Shaping a minibinder against flagellar FliJ

The target is the flagellar protein FliJ from Hyphomicrobiales: MAPPREKIFEKVALKQRLDVMRKSRSLAVLREELQKTESLCEQLDAILKDIMTRTGEQSVASLRADSWYRTNVLEQLKTLENRGQFLRTEINDANTELAKVRRKETRALEAARDQKRQRLEKAEQKRESELPLRNKRGVIR

The starting binder is a 90-residue minibinder: SGLSPEEAEKAVENIVEQQNEIILETYEKQLEVKDDQQEAVAEFKEEVEEEGDDEDSEEGLAIVREEQKEVEERKKAIREEKKAAKKAMR

Predicted structure:
Amino acid sequence: MAPPREKIFEKVALKQRLDVMRKSRSLAVLREELQKTESLCEQLDAILKDIMTRTGEQSVASLRADSWYRTNVLEQLKTLENRGQFLRTEINDANTELAKVRRKETRALEAARDQKRQRLEKAEQKRESELPLRNKRGVIR
Amino acid sequence: SGLSPEEAEKAVENIVEQQNEIILETYEKQLEVKDDQQEAVAEFKEEVEEEGDDEDSEEGLAIVREEQKEVEERKKAIREEKKAAKKAMR
Repeated sequence: MAPPREKIFEKVALKQRLDVMRKSRSLAVLREELQKTESLCEQLDAILKDIMTRTGEQSVASLRADSWYRTNVLEQLKTLENRGQFLRTEINDANTELAKVRRKETRALEAARDQKRQRLEKAEQKRESELPLRNKRGVIR
Repeated sequence: SGLSPEEAEKAVENIVEQQNEIILETYEKQLEVKDDQQEAVAEFKEEVEEEGDDEDSEEGLAIVREEQKEVEERKKAIREEKKAAKKAMR
């Protein structure tokens, strides 16, 4: 025996609700990486500041080594900052996808309610057409 | 922070290694989420096929086909991004 058609849409809604939980987990993963990347940026920035506050070094070799090293640290900091900006973009996209899944859940719930209403209305109309004494549009629960 | 040049160089190398590990772990976790979603969609497809073949069942199958396509496309994109990231880490 086939189940009522609203039950299919209720299952779709449940599936979408579970997908919201999965997408929320995915979003949390991205936010965790962003936090870790920002922490690494802070560590590199501290190293860079330590290098830049080394004043009074006298040898030319020491100054050249510090300059090369400062350039290398700046390149790595830029790389991490670029990764952080990429993650912010990905997080925004993930929030958009989460909203899409929530709308799919809402539409499925609405479809289920519409199907149930139509089924119950059809059943009530059939029952009223079989009752010769009933001439009002009253609904028998 | 008072680090010798050698200590600072090693710290930078460790930070780069940590970032690479974090990036790859993130891609792996995202793929795991998509694998779970794909399995759930396949289970739902079987339930829709068992419920019947009327007009509402066809809407359910259309939802399944759209979701399967979206999941596969997203998994492919994640794999390509992971591959590109690994290549850049060399």

The site is long and mostly helical. The binder's first helix runs from a hydrophobic patch around target L40, L44 and I47, past target S26 and V29, to a stretch rich in lysine and arginine. Its second helix adds contacts near the target's N-terminus. All structures and binding changes here are computed, not measured. Each trial mutates the best design so far, initially the starting binder, and is compared with it.

Trial 1. Would Q30Y/D54Q/S57V make the binder better?

Prediction: Probably not; it looks far worse. Binder Q30, in the first helix, originally hydrogen-bonds to target S26, including its backbone, while binder D54 and S57 only graze target R5 and I8. The variant cannot be placed reliably on the target. Disrupted hydrogen bonding is a plausible cause, but this trial cannot separate the three mutations.

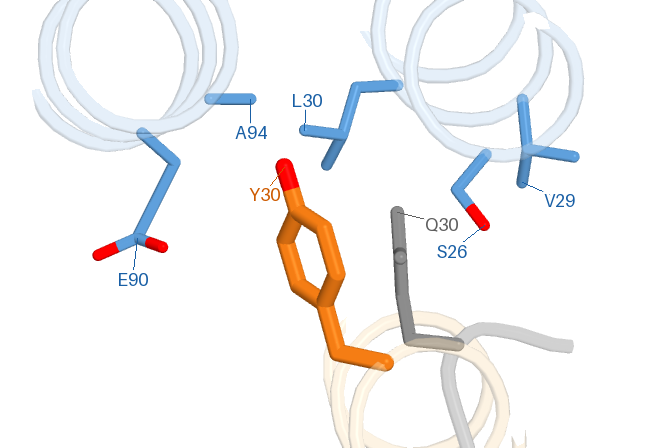
Q30Y near target S26, V29 and L30, with the old side chain gray, the new one orange and target residues blue, as in every close-up. Here and below, any dashes link polar atoms that lie close in one sampled model; the text follows the consensus of the predictions, so the two can differ.

Trial 2. Tighter or looser binding after G2N/T26L/S57L?

Prediction: Much looser. Binder T26 rests against target V29 and E33 and hydrogen-bonds to E33, which a leucine side chain cannot do. Binder G2 makes a backbone hydrogen bond to target D50, and binder S57 contributes little contact. No dependable binding arrangement emerges for the variant, so the responsible mutation is uncertain.

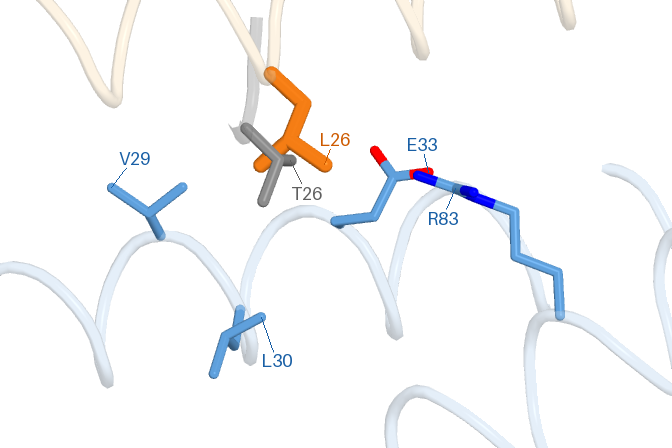
T26L beside target V29, L30, E33 and R83.

Trial 3. What binding outcome is expected from L3N/I15R/E70N?

Prediction: Likely severely impaired, with no trustworthy model of the complex. Binder I15 sits against target L40, Q43 and L44, a largely hydrophobic setting that probably suits a charged arginine poorly. E70N also removes the charge behind a salt bridge to target K104, and L3N alters a loop residue whose backbone bonds to target R54. Any of these could contribute.

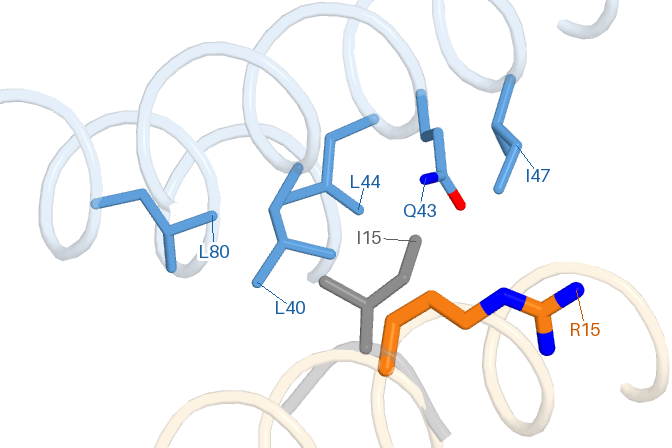
I15R among target L40, Q43, L44 and I47, with the variant superimposed on the earlier design's pose.

Trial 4. Does the A8L/D36E/E67Q variant hold on to the target more tightly?

Prediction: Seemingly not; its grip stays similar. Binder A8 only brushes target I47, whereas leucine reaches target I51 and Y69. Glutamate preserves the salt bridge from binder position 36 to target R25. E67Q gives up a salt bridge to target K15 but also ends a close approach to the like-charged target D19. Gains and losses may cancel, and the starting binder stays.

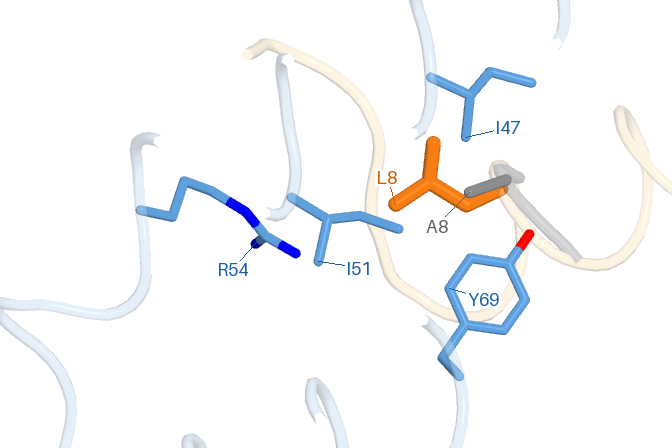
A8L near target I47, I51, R54 and Y69.

Trial 5. If we introduce F44I, should we expect the binder to improve?

Prediction: No, expect no meaningful change. Binder F44 lies against target K11, V12 and K15. With the smaller isoleucine the binder shifts, and position 44 meets target R17 and M21 instead. Binder E25 gains a salt bridge to target K36, while binder V12 leaves target L44. The ring may help set the binder's position without being essential to predicted affinity.

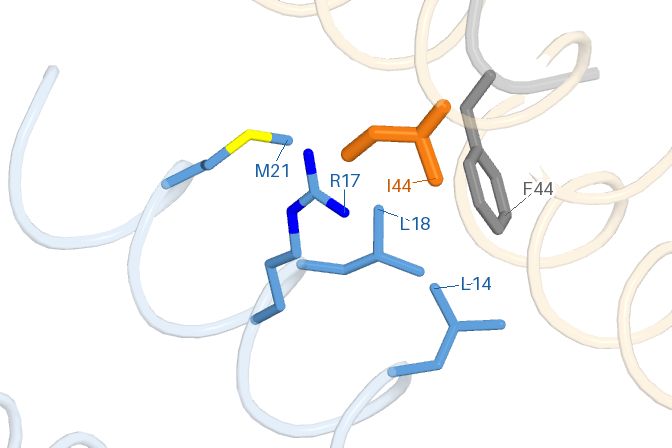
F44I near target L14, R17, L18 and M21, with the old binder superimposed on the new pose.

Trial 6. Does E9W/A11Y/Q18W outperform the best design so far at binding?

Prediction: No, it underperforms. Binder W9 keeps the contact that E9 makes with target Y69. Binder Y11 touches target I47 more fully than alanine does and hydrogen-bonds to target Q43. However, binder W18 has only a weak remnant of Q18's contact with target L40, binder I15 loses target Q43, and binder Q19 loses its hydrogen bond to target T37. Three added aromatic side chains may disturb the existing fit.

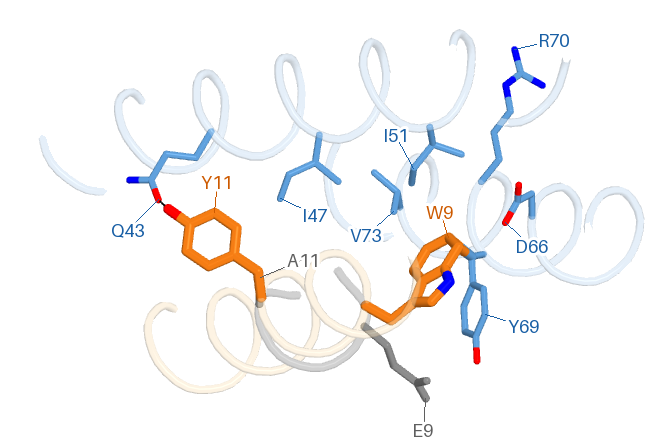
E9W and A11Y near target Q43, I47, Y69 and V73.

Trial 7. Would A11L/I15M/V16N make the binder better?

Prediction: Probably not; it looks worse. Leucine at binder position 11 makes fuller contact with target I47, and methionine at 15 keeps target L40 and L44 but not Q43. Polar asparagine at 16 loses most of valine's contact with target Q76. Binder V12 also parts from target L44 and I47. Poorer packing along this face may outweigh the gains, which include a hydrogen bond from binder Q19 to target Q76.

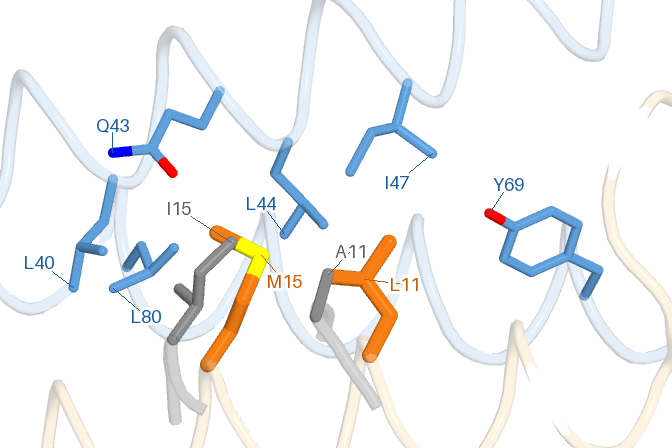
I15M and A11L near target L40, Q43, L44 and I47.

Trial 8. Tighter or looser binding after P5M/D36S/D54L?

Prediction: Neither, really. Binder P5 skims target R54, while methionine settles against target D66 and Y69. Serine at binder position 36 forfeits the salt bridge to target R25, and leucine at 54 trades a faint touch on target R5 for no lasting contact. That salt bridge appears dispensable, although the methionine could be compensating.

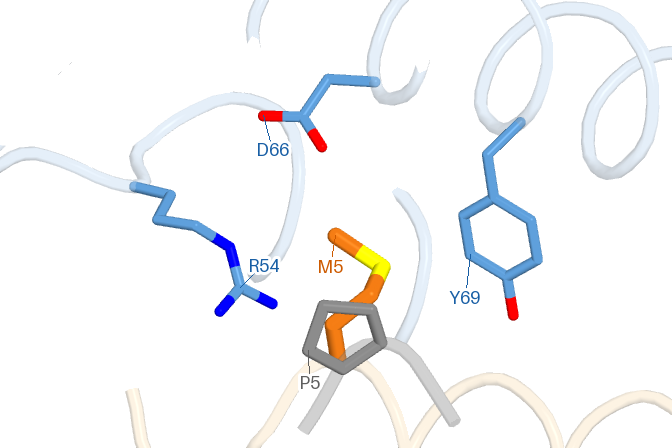
P5M near target R54, D66 and Y69.

Trial 9. How is L3M expected to bind relative to the best design so far?

Prediction: Likely comparably. In the binder's N-terminal loop, L3 makes a backbone hydrogen bond to target R54. Methionine's backbone bonds to target D50 instead, and the residue also leans on target I47. This added hydrophobic contact brings no clear predicted benefit, so leucine stays.

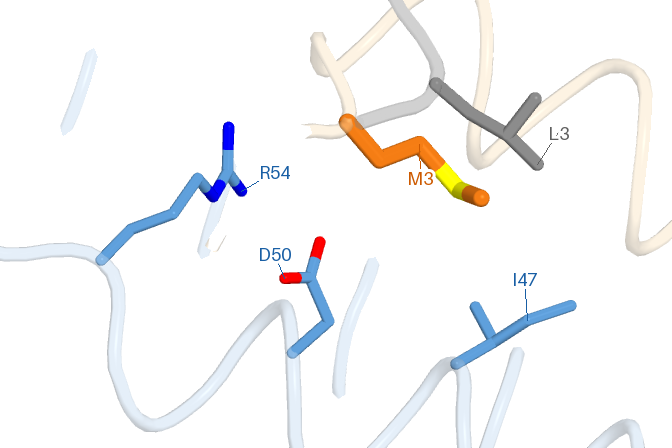
L3M beside target I47, D50 and R54.

Trial 10. Does the D36I/E51R/E70D variant grip the target more tightly?

Prediction: Seemingly not; its grip loosens greatly. Binder D36, E51 and E70 originally form salt bridges with target R25, K11 and K104, respectively. Isoleucine removes the first charge, arginine reverses the second, and aspartate shortens the reach of the third. The variant finds no convincing position. Repulsion between binder R51 and the target's basic N-terminal region is a reasonable suspect, though it is not tested alone.

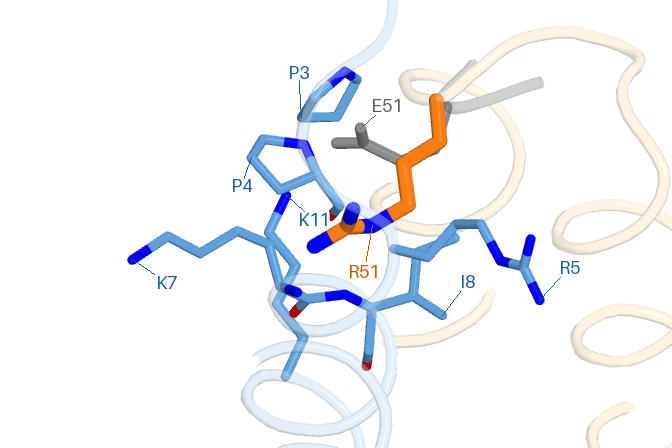
E51R near target P3, R5, K7 and K11, with the variant superimposed on the earlier design's pose.

Trial 11. If we introduce L3I/Q30A/E67K, should we expect an improvement?

Prediction: No, expect a steep decline. Alanine cannot make binder Q30's side-chain hydrogen bonds to target S26. Lysine at binder position 67 puts a positive charge where glutamate pairs with target K15, a harsher change than the neutral glutamine of trial 4. L3I alters the loop beside target R54. With no reliable complex to inspect, these effects remain entangled.

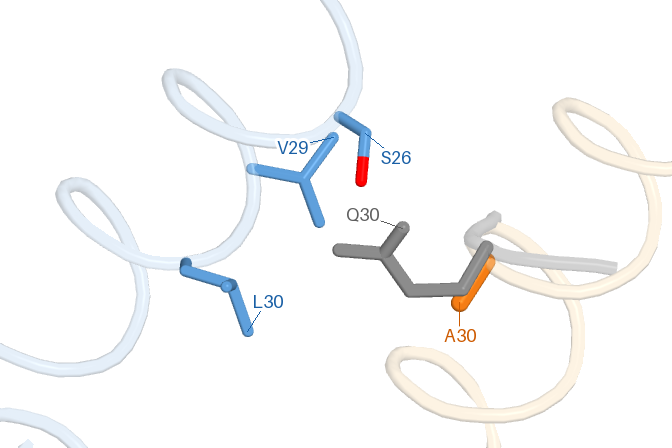
Q30A beside target S26, V29 and L30, with the variant superimposed on the earlier design's pose.

Trial 12. Does E9D/K29Y/Q37Y outperform the best design so far?

Prediction: No, it underperforms by a wide margin. Binder E9, K29 and Q37, all in the first helix, originally contact target Y69, V29 and D19, respectively. The mutations shorten one side chain and replace two flexible ones with rigid rings. Crowding is possible, but the variant's placement is too uncertain to show it.

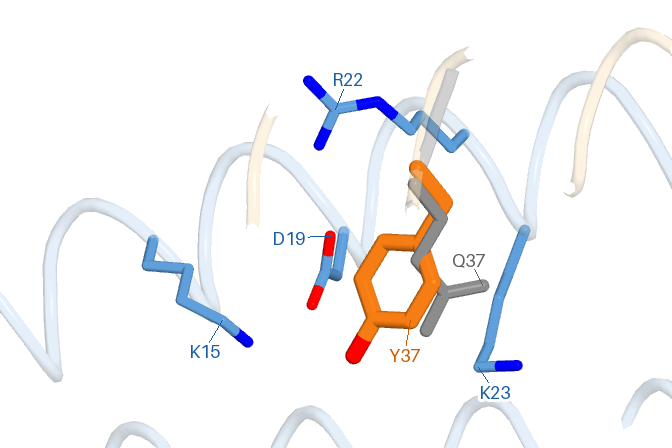
Q37Y near target K15, D19, R22 and K23, with the variant superimposed on the earlier design's pose.

Trial 13. Would V41Q make the binder better?

Prediction: Probably, yes. Binder V41, in the first helix, touches target K15, whereas glutamine has no persistent target contact. Elsewhere, binder Q37 gains contact with target R22 and binder I63 loses target V12. These contacts do not explain the predicted gain. Glutamine generally suits helices and exposed, charged surroundings better than valine, which may help. V41Q is carried forward in the new best design so far.

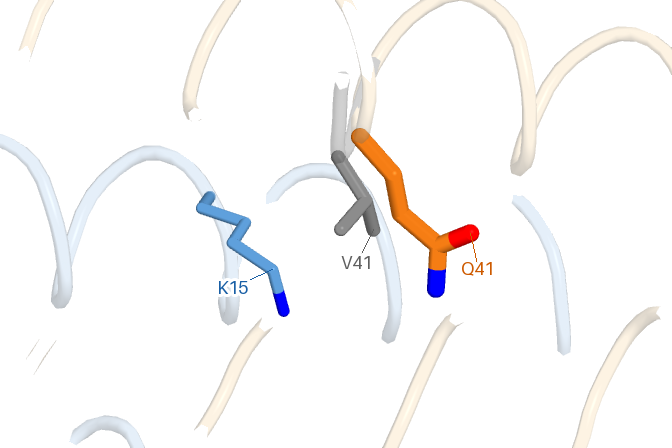
V41Q beside target K15.

Trial 14. Tighter or looser binding after Q30Y?

Prediction: Much looser. Binder Q30 nestles against target S26 and hydrogen-bonds to it, and with tyrosine there the complex can no longer be modelled reliably. Here the mutation stands alone, so it could also account for trial 1. The spot appears to need glutamine's fit and hydrogen-bonding geometry, which agrees with the alanine variant in trial 11.

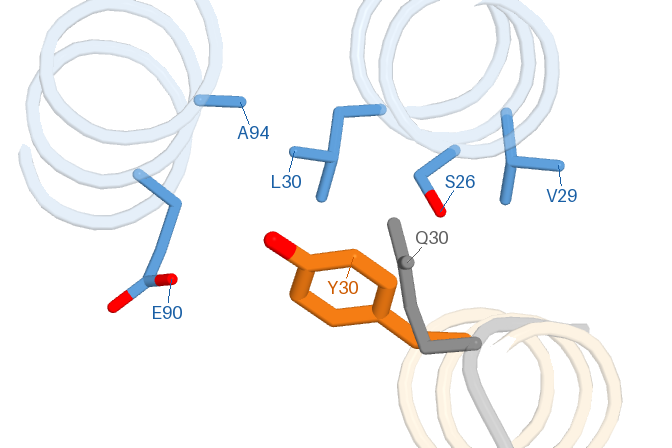
Q30Y near target S26, V29 and L30.

Trial 15. What binding outcome is expected from I22T?

Prediction: Likely comparable to the best design so far. Threonine at binder position 22 keeps isoleucine's contacts with target E33 and K36. Nearby, binder Q19 loses target T37 and L40, while binder V12 gains target Y69. Between two charged target residues, a smaller, more polar side chain seems to serve about as well. The mutation is not kept.

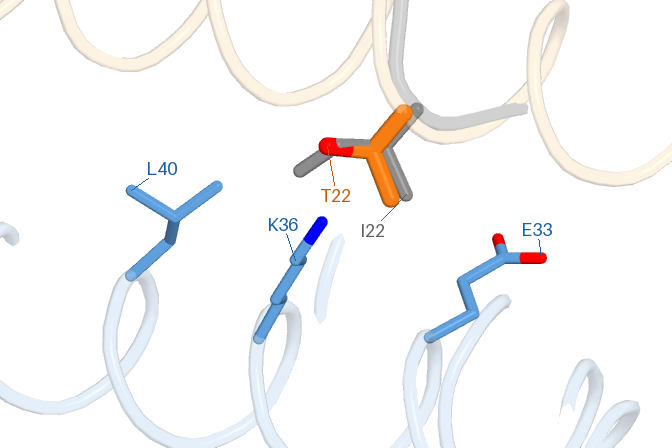
I22T near target E33, K36 and L40.

Trial 16. Does the S4D/I23L/D56S variant hold the target more tightly?

Prediction: Seemingly not; its grip loosens. Binder position 4 still only grazes target R54, and position 23 still meets target R83. In the binder's second helix, D56S exchanges a salt bridge to target R5 for a hydrogen bond and adds contact with target I8. Losing the charge pair may matter. Binder Q19 also loses target T37 and L40, but that happens in trial 15 without a predicted penalty.

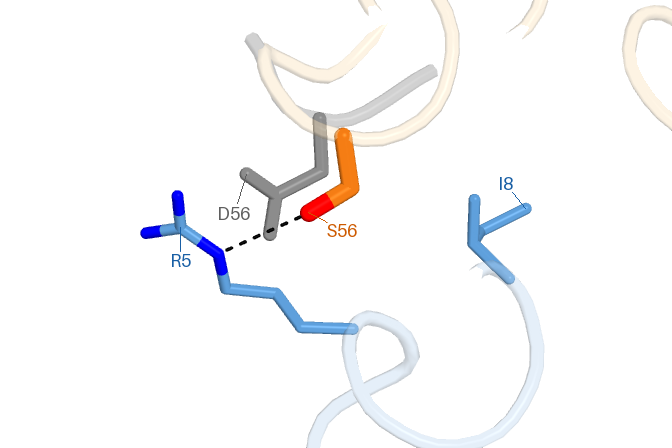
D56S beside target R5 and I8.

Trial 17. If we introduce A8G/A40D/G60A, should we expect the binder to improve?

Prediction: Yes, improvement expected. Binder A40 only brushes target R22, whereas aspartate forms a salt bridge with it and touches target L18. Binder D36 also turns from target R25 toward R22. Glycine at binder position 8 keeps a backbone hydrogen bond to target Y69 but loses alanine's packing there. G60A adds a light touch on target V12 and may steady the second helix. The new salt bridge is an appealing explanation, but no mutation is isolated. All three are carried forward alongside V41Q.

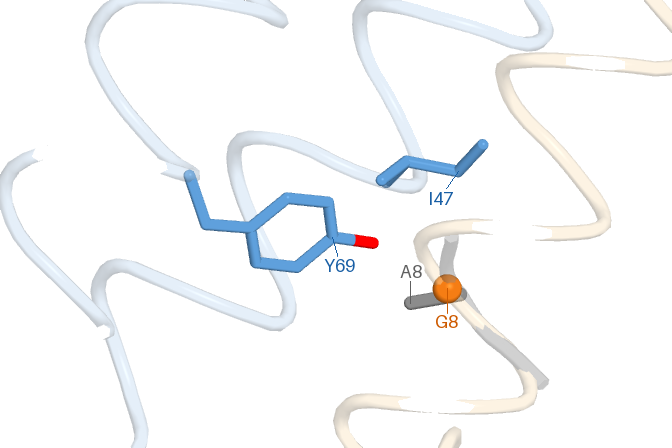
A8G near target I47 and Y69.

Trial 18. Does P5A/I23T/Q37D outperform the best design so far?

Prediction: No, they perform alike. Binder position 5 loses its faint contact with target R54. I23T swaps contact with target R83 for a hydrogen bond to target E33. Aspartate at binder position 37 presses closer to target R22 than glutamine does, but it also approaches the like-charged target D19. These trades may balance out, and none is kept.

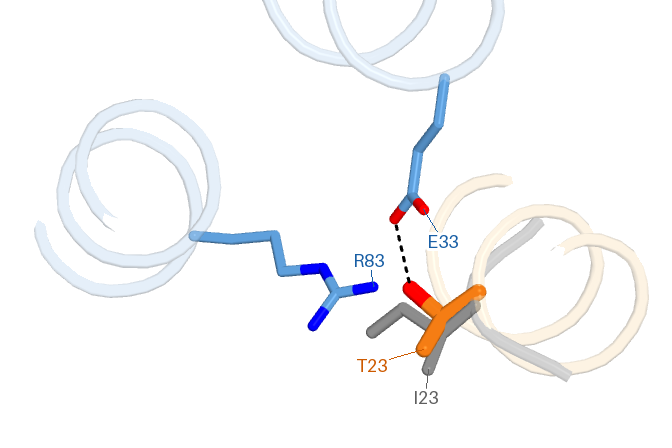
I23T near target E33 and R83.

Trial 19. Would S57N make the binder better?

Prediction: Probably not; it looks unchanged. Serine and asparagine at this position in the binder's second helix both make only glancing contact with target I8. The neighboring binder D56 gains packing against target R5 and loses it against target F9. This peripheral position appears to accept either small polar residue, and serine stays.

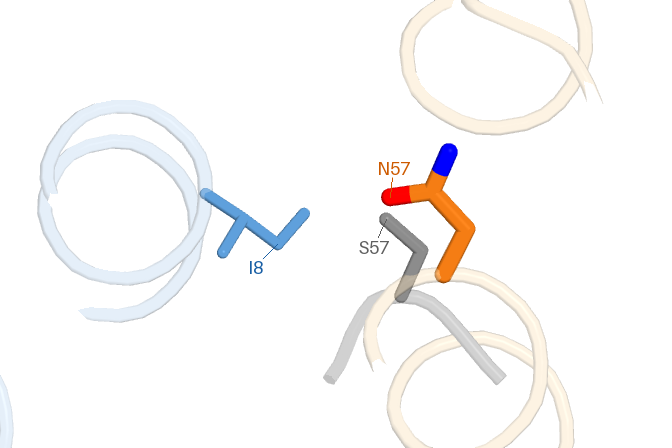
S57N beside target I8.

The best design overall comes from trial 17 and carries A8G/A40D/V41Q/G60A. It is predicted to bind far better than the starting binder, and its interface is modelled with confidence.

Its sequence is: SGLSPEEGEKAVENIVEQQNEIILETYEKQLEVKDDQQEDQAEFKEEVEEEGDDEDSEEALAIVREEQKEVEERKKAIREEKKAAKKAMR

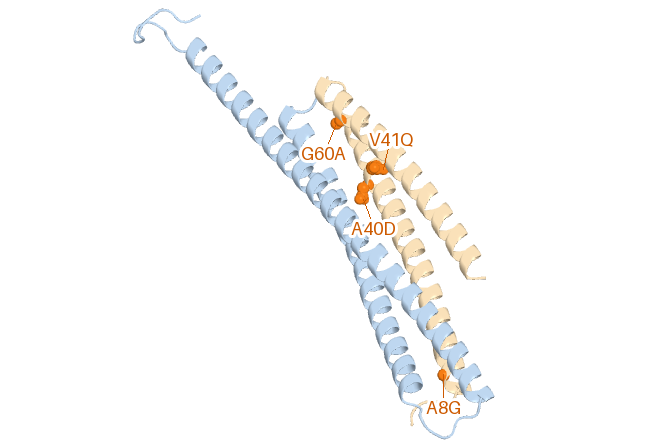
The whole final complex, with the target pale blue, the binder pale orange and the side chains that differ from the start shown as orange spheres.

For this target, the predictions favor a long helix whose chemistry follows the changing surface. At one end, aliphatic binder V12 and I15 cover target L40, L44 and I47, supported by binder V16, Q18 and Q19. In the middle, binder T26 and Q30 hydrogen-bond to target E33 and S26. Glutamine at 30 has the clearest support, since replacing it with tyrosine alone causes a large predicted loss.

Along the basic stretch, the predictions favor acidic partners: binder D36 and D40 for target R22, E51 for target K11, D56 for target R5 and E67 for target K15. Not every pair seems essential, as variants with a neutral residue at 36 or 67 can hold their own. Binder F44 supplies hydrophobic contact here, though isoleucine fares similarly in a shifted position. Glutamine is preferred to valine at binder position 41, even without steady target contact.

The predictions discourage tyrosine at binder position 30. Less firmly, because these mutations come in groups, they discourage positive charge at 15, 51 or 67, leucine at 26, and several added aromatics along the first helix. Extra hydrophobic contact at the binder's N-terminal end brings no clear predicted gain in these trials.